# Designing a nanobody against N-acetylmuramoyl-L-alanine amidase

Target, N-acetylmuramoyl-L-alanine amidase (possibly a single domain): MATPITAKALLEALDKEGVKVDEVRNWREHNRNQQGPWGPVHGIMIHHTVTSGAKETVDLVYDGRSDLPGPLAHGCITKDGTVHLTGHGRANHAGTGDGDVLRAVIAERSTPDPNEQDTDGNTHFYGFECENLGDGDDPWPDEQIDAIVRASAALCRHHGWNARSVIGHLEWTNQKTDPRGFTMDALRKKITERLK

Starting nanobody: QVQLQESGGGLVQAGGSLRLSCAASGTTFSIHYMGWYRQAPGKERELVAGIFSNGNIEYADSVKSRFTISRDNAKNTVYLQMNSLKPEDTAVYYCAAELNRIHPTLYWGQGTQVTVSS

Co-folded model of the target and the binder:
């Protein structure tokens, strides 16, 4: 049962991975903890934003919308490879998904196809929102992919996880389609190589 | 709340054609993606064809060249022209739509039955 990383430990872990970090506003105290539990943590969920433009994307992830209050992730990863820390604690990103997927993540095994919305993912997953339109026509720069890999590796090293602890939103629930434009198998291979 | 209305299903002989349509309503967000999925009895739901608002298209290999997806963005409506139908195309066909917003949610229609007789 993994206790969520502290803000200090997260910054140290990201620094060790050589990631460019931007601390957004009051991110350390920006969370949804009054709306539900945070922890134990078991993995990392990768999202794309359906947005373009770094400032606009980061502001959206921090603030959310009236019907989807922020923070919408723990970090927003923009195309230049910067990890913008947008919240610490429960974040409003994963929603409900499949308890069988969570069990596979805990066991660090391949996840089954999701087919239930019976488990609260916001309790158990860190979330990274990655700037991309997700429309089949928006490339993922190498710097951005590298930042996603390094930020994931930072948390995996801290918790003693392997790359099986990193999943896409589409692997969590059949009601979500993100991320598009790369496969999670390809991303996990890069994370595995980095963790060696 | 997003509502998807499918139409155009029915019974058709092998080699025949059907045209499905699906209209989306009930949202102020633009529709990022619309698609068709199908589910035969005892099988998992599978992608048939999808189309993004920018015109990018995806097809399942099994229907490539026989099915054509198109959309009318002004009407938030997607169409699936199904030609050269085979008995194995028999399934409930579901429309799906995805809003142009962060954490994209895939909404589902009620489904329309397509039955292809030999």
């Amino acid at each position: 049962m993994a206790t969520p990383i502290t803000a200090k430990a997260l910054l140290e872990a990201l620094d060790k991975e050589g990631v460019k970090v931007d601390e957004v506003r009051n991110w350390r105290e920006h969370n949804r903890n009054q709306q539900g539990p945070w922890g134990p943590v078991h993995g990392i969920m990768i999202h794309h934003t359906v947005t373009s433009g770094a400032k606009e994307t980061v502001d959206l992830v921090y603030d959310g919308r009236s019907d989807l209050p922020g923070p919408l992730a723990h970090g927003c990863i923009t195309k230049d490879g910067t990890v913008h820390l947008t919240g610490h604690g429960r974040a409003n990103h994963a929603g409900t998904g499949d308890g069988d997927v969570l069990r596979a993540v805990i066991a660090e095994r391949s996840t089954p196809d999701p087919n239930e919305q019976d488990t609260d993912g916001n309790t158990h997953f860190y979330g990274f929102e990655c700037e991309n339109l997700g429309d089949g026509d928006d490339p993922w720069p190498d710097e951005q992919i590298d930042a996603i890999v390094r930020a994931s590796a930072a948390l995996c090293r801290h918790h003693g996880w392997n790359a099986r602890s990193v999943i896409g939103h589409l692997e969590w629930t059949n009601q979500k389609t993100d991320p598009r434009g790369f496969t999670m198998d390809a991303l996990r291979k890069k994370i595995t190589e980095r963790l060696k | 709340q997003v509502q998807l209305q499918e139409s155009g299903g029915g019974l058709v002989q092998a080699g025949g054609s059907l045209r499905l349509s699906c209209a989306a309503s009930g949202t102020t967000f633009s529709i990022h993606y619309m698609g068709w999925y199908r589910q035969a009895p005892g099988k998992e739901r599978e992608l048939v064809a999808g189309i993004f608002s920018n015109g990018n298209i995806e097809y399942a290999d099994s229907v490539k060249s026989r099915f054509t997806i198109s959309r009318d963005n002004a009407k938030n409506t997607v169409y699936l022209q199904m030609n050269s139908l085979k008995p194995e195309d028999t399934a409930v066909y579901y429309c799906a739509a995805e809003l142009n917003r962060i954490h994209p949610t895939l909404y589902w229609g009620q489904g329309t039955q397509v039955t292809v007789s030999s």

The site consisted mostly of target loops. The nanobody's CDR3 reached in among target residues T49, L60, L72, H93 and E129, while also contacting D67 and the stretch from Q175 to R180. CDR2 lay against the target loop around D135, and CDR1 touched both that loop and target V50.

All structures and binding effects here came from computation, not experiment. Numbering runs sequentially along each chain rather than following an antibody scheme, and every replacement was in the nanobody. Each variant was compared with the parent sequence, meaning the best design up to that point.

## CDR3 and the aromatic residues near target R180

P104I replaced a CDR3 proline that rested against target V50. Predicted binding was essentially unchanged, and the parent sequence was kept. Isoleucine preserved that contact, and its backbone hydrogen-bonded to target K176, so the proline ring itself seemed dispensable.

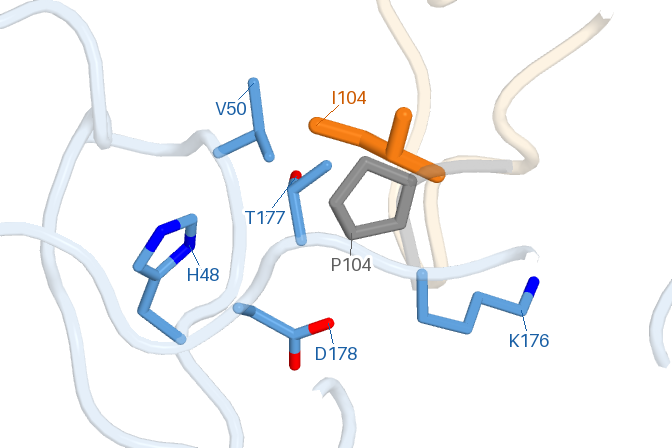
P104I, with the old side chain in gray, the new one in orange, and target residues including V50 and K176 in blue. The close-ups each come from a single predicted structure, whose polar contacts are dashed; the text counts only contacts that most of the models share.

F52V/N100S changed a CDR2 phenylalanine lying against target D135 and R180, along with a CDR3 asparagine that grazed target V50. The result was a large predicted loss, and no binding pose could be modelled reliably. Valine may have been too short to cover the surface the ring had reached, although the two replacements were not tested separately.

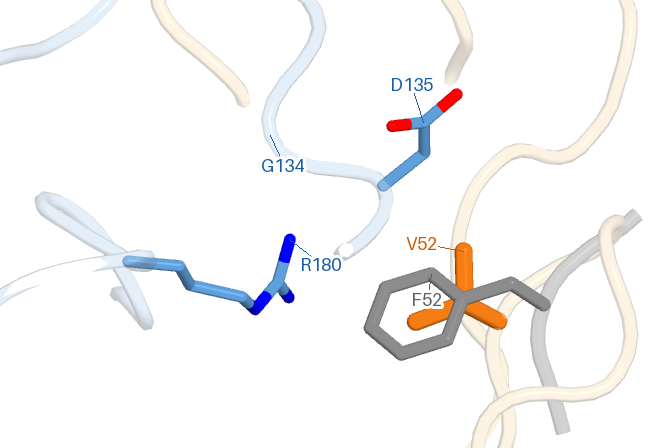
F52V beside target G134, D135 and R180.

Y33F removed the hydroxyl from a CDR1 tyrosine in marginal contact with target R180. It made no appreciable difference to predicted binding and was not adopted. Phenylalanine touched the arginine just as lightly, suggesting that the hydroxyl contributed little.

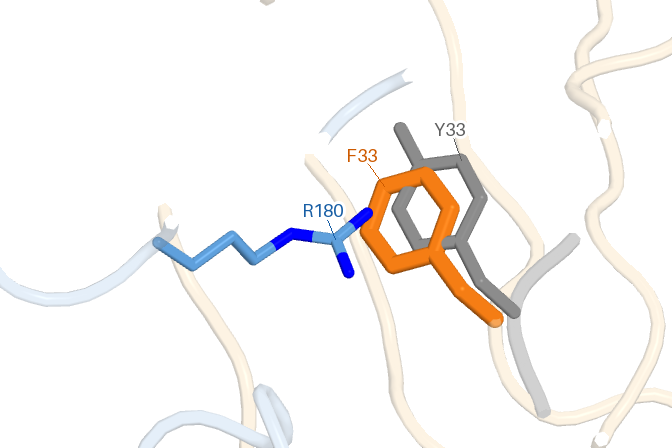
Y33F with target R180.

## The CDR3 pocket and its rim

I102L rearranged a side chain nestled among target T49, L60, L72 and E129. This variant was a poorer predicted binder, with no dependable model of the complex. Leucine is the same size as isoleucine but branches farther from the backbone, so shape or backbone preference probably mattered here in addition to hydrophobicity.

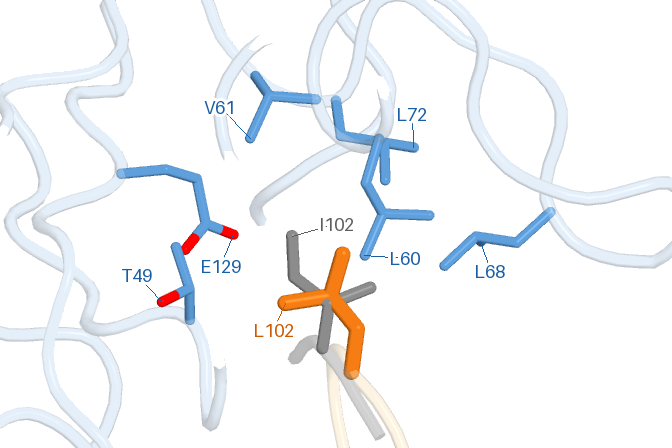
I102L among target T49, L60, L72 and E129.

R101G/I102D replaced that same isoleucine and the adjacent arginine, which formed a salt bridge with target D67. The pair was predicted to destabilize the complex, and the nanobody's placement became uncertain. Losing the salt bridge could have contributed, as could putting a carboxylate among the target's leucines and near its acidic E129.

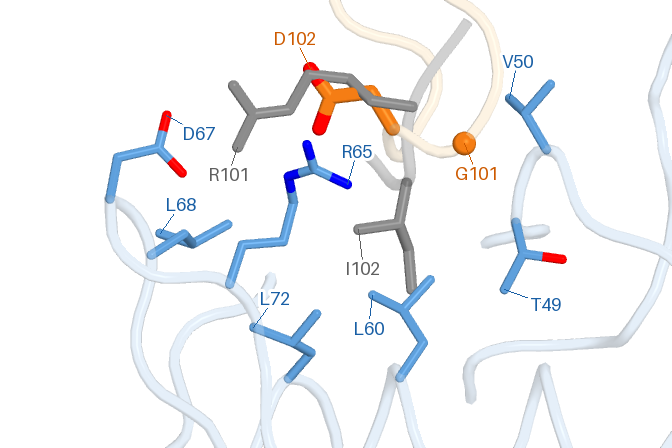
R101G/I102D with target L60, R65, D67 and L72.

T105I exchanged a threonine that hydrogen-bonded to target K176. A predicted loss followed, without a trustworthy pose to inspect. Both side chains are beta-branched, so the likelier problem was a larger, nonpolar group at a polar part of the rim.

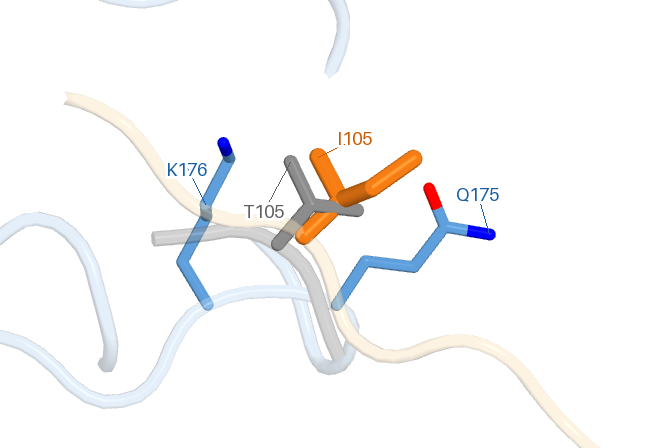
T105I next to target Q175 and K176.

E98L took out a glutamate that lay against target T177, hydrogen-bonded to it and formed a salt bridge with target R180. The variant was a poorer predicted binder whose contacts could not be assigned with confidence. Leucine offers neither a charge nor side-chain hydrogen bonding, which plausibly accounted for the loss.

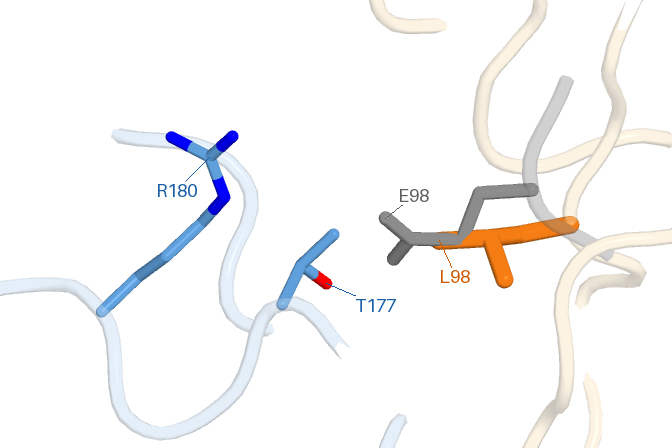
E98L with target T177 and R180.

E98W/L106N changed that glutamate together with a leucine that leaned on target Q175 and T177 and bonded backbone to backbone with the former. This was predicted to destabilize the complex greatly, and no convincing pose emerged. Tryptophan may have added unwelcome bulk while removing the charge, and asparagine may have given up useful packing. The starting nanobody remained the parent sequence.

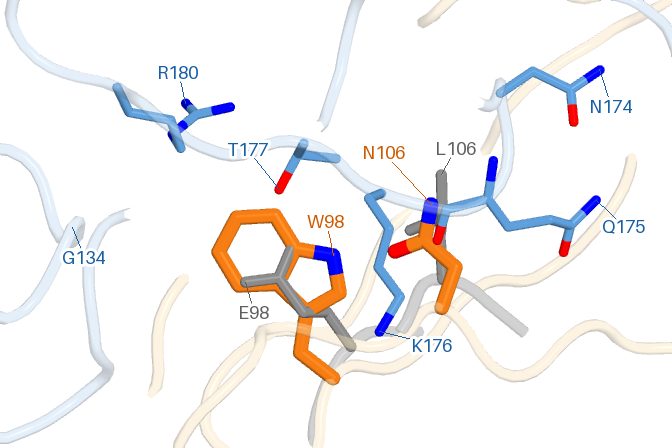
E98W/L106N near target Q175, K176, T177 and R180.

P104E put an acidic residue in place of the proline beside target V50. It gave a predicted gain and became the parent sequence. The glutamate formed a salt bridge with target R65, and nanobody R101 and I102 also gained contacts with that arginine, although nanobody T105 lost its hydrogen bond to target K176. The new residue's backbone bonded to that lysine, but the same had happened in the neutral P104I variant, making engagement of target R65 the more likely explanation.

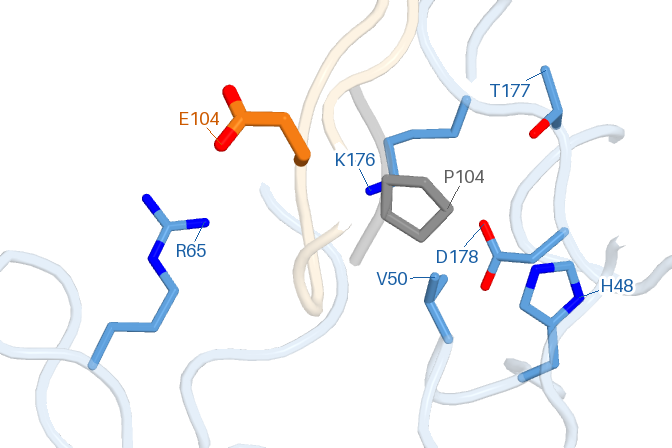
P104E with target V50, R65 and K176.

H103N shortened a histidine surrounded by target H47, L68, L72, H93 and E129. Its ring hydrogen-bonded to target E129 and the L72 backbone, and its own backbone to target R65 and K176. The variant was a better predicted binder, so H103N joined P104E in the parent sequence.

Asparagine kept the contacts with target R65 and L68 and bonded to the backbone of target N92, while giving up the rest. The contacts alone did not explain the gain. Perhaps a smaller polar side chain fitted with less strain.

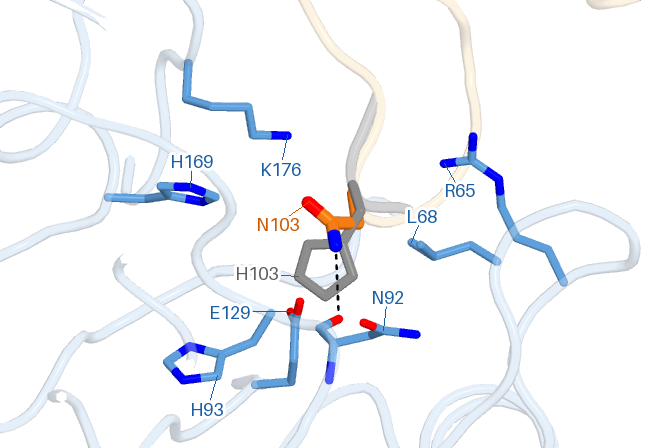
H103N among target R65, L68, N92, H93 and E129.

## The target's D135 loop and the flanks of CDR3

N54P/N56I replaced two CDR2 asparagines, each hydrogen-bonded to target D137 and the backbone of D135. Nanobody N54 also bonded to the target D135 side chain. The predicted loss was large. Proline sat against target D135 and D137, and isoleucine against target G136, but the hydrogen bonds were gone, and nanobody H32 lost contacts with target V50 and L133. Nonpolar packing appeared to be a poor substitute for hydrogen-bond donors on this acidic loop.

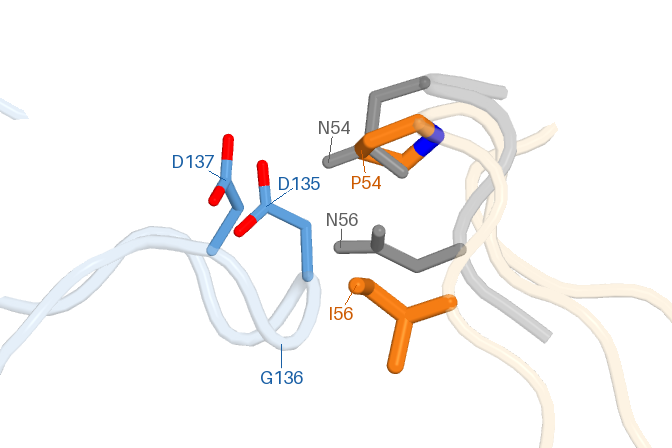
N54P/N56I against target D135, G136 and D137.

N100Q/T105S made conservative changes at two lightly engaged CDR3 positions. The asparagine brushed target V50, and the threonine by then only skimmed target Q175 and K176. The pair was predicted to stabilize the complex and entered the parent sequence. Glutamine added a faint contact with target L133, while serine stayed as peripheral as threonine had been. The contacts offered no clear reason for the gain, and neither replacement could be credited alone.

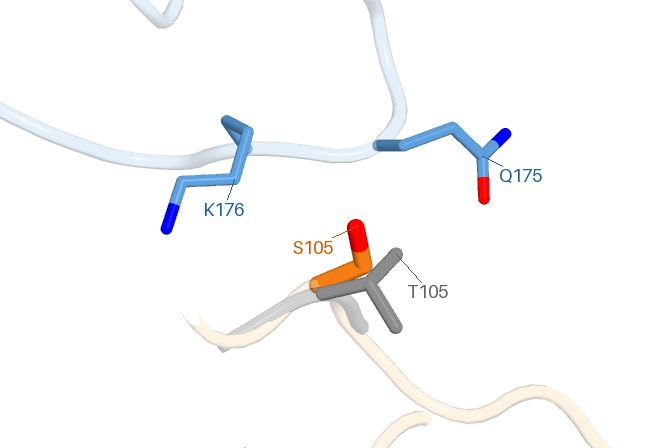
T105S beside target Q175 and K176.

Y33I/N54H altered the tyrosine at the edge of target R180 and an asparagine hydrogen-bonded to target D135. Predicted binding stayed about level, so neither replacement was carried forward. Isoleucine made only glancing contacts, whereas histidine lay against target D135 and bonded to its backbone, a bond that nanobody N56 lost. Histidine may thus have maintained the polar link to the loop.

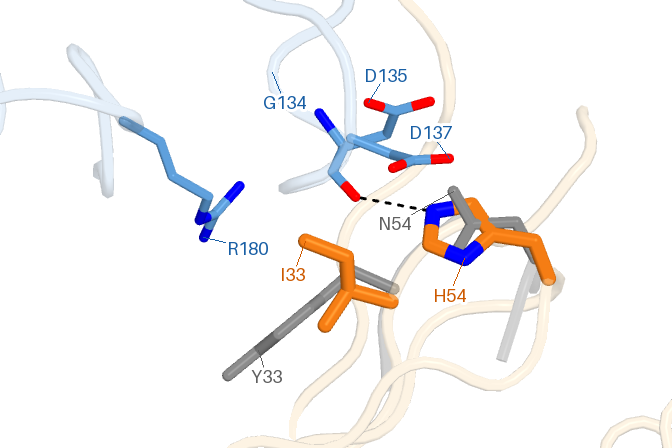
Y33I/N54H with target G134, D135, D137 and R180.

F52Y/N56A added a hydroxyl to the ring against target D135 and R180 and trimmed the asparagine bonded to the target D135 backbone. This was a much poorer predicted binder. Tyrosine retained the packing and even hydrogen-bonded to target R180, but alanine scarcely reached target D135. Losing the asparagine's bond with no substitute on that loop was one possible cause, and a poorly accommodated hydroxyl was another.

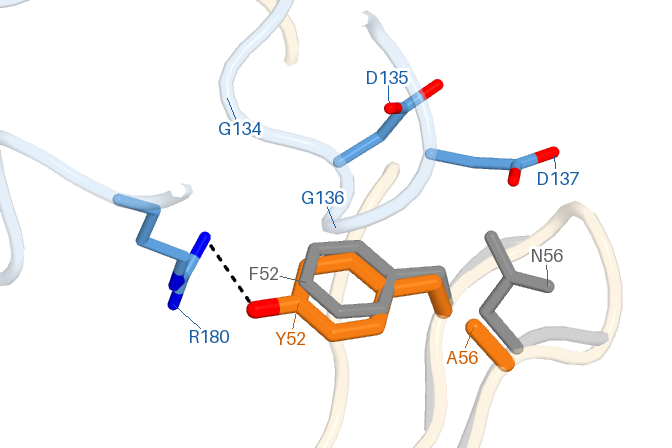
F52Y/N56A near target D135, G136, D137 and R180.

R101G, now on its own, removed an arginine that formed a salt bridge with target D67 and lay against target R65 despite their like charges. It produced a large predicted loss. Glycine made a main-chain hydrogen bond with target V50, but the salt bridge disappeared, nanobody E98 lost its hold on target T177, and nanobody I102 no longer packed against target R65. The arginine probably helped position CDR3 as well as supplying charge, whereas glycine may have loosened the loop.

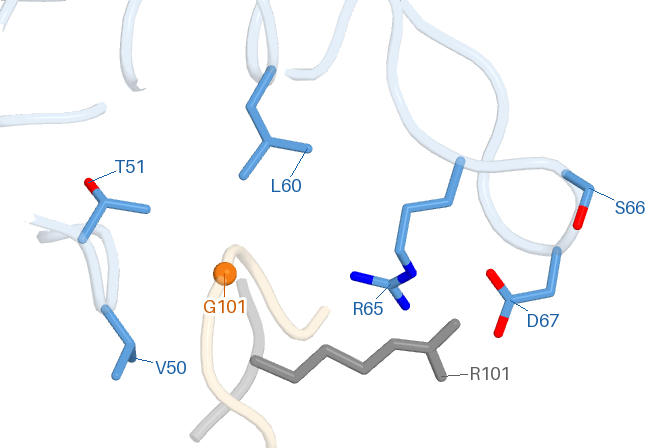
R101G with target V50, R65, S66 and D67.

## The interface as a whole

The best design carried N100Q/H103N/P104E/T105S. It was a far better predicted binder than the starting nanobody, and its interface was modelled with confidence.

Final nanobody: QVQLQESGGGLVQAGGSLRLSCAASGTTFSIHYMGWYRQAPGKERELVAGIFSNGNIEYADSVKSRFTISRDNAKNTVYLQMNSLKPEDTAVYYCAAELQRINESLYWGQGTQVTVSS

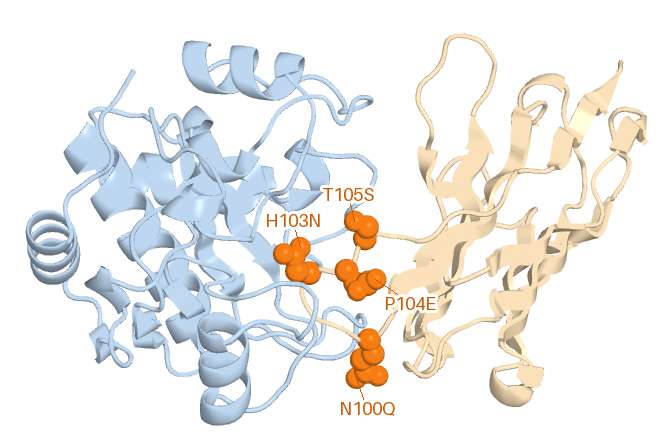
The final complex, with the target in pale blue, the nanobody in pale orange and the side chains that differ from the start as orange spheres.

Against this target, the predictions favored a CDR3 with a well-fitted hydrophobic residue amid complementary charges. Nanobody I102 occupied the pocket by target L60 and L72, while nanobody E98, R101 and E104 paired with target R180, D67 and R65, respectively. Asparagine was preferred over histidine at nanobody position 103. Glutamine at 100 and serine at 105 were favored as a pair, and leucine at 106 supplied packing against target Q175 and T177.

In CDR2, the predictions favored keeping phenylalanine at 52 and hydrogen-bond donors at 54 and 56 facing the target's acidic loop, though all of that evidence came from paired replacements. Position 33 in CDR1 appeared tolerant.

The nanobody changes to avoid, on these predictions, were removing the charged side chains at 98 or 101, exchanging isoleucine at 102 even for leucine, placing a larger hydrophobic residue at 105, and trading the polar side chains of CDR2 for nonpolar ones.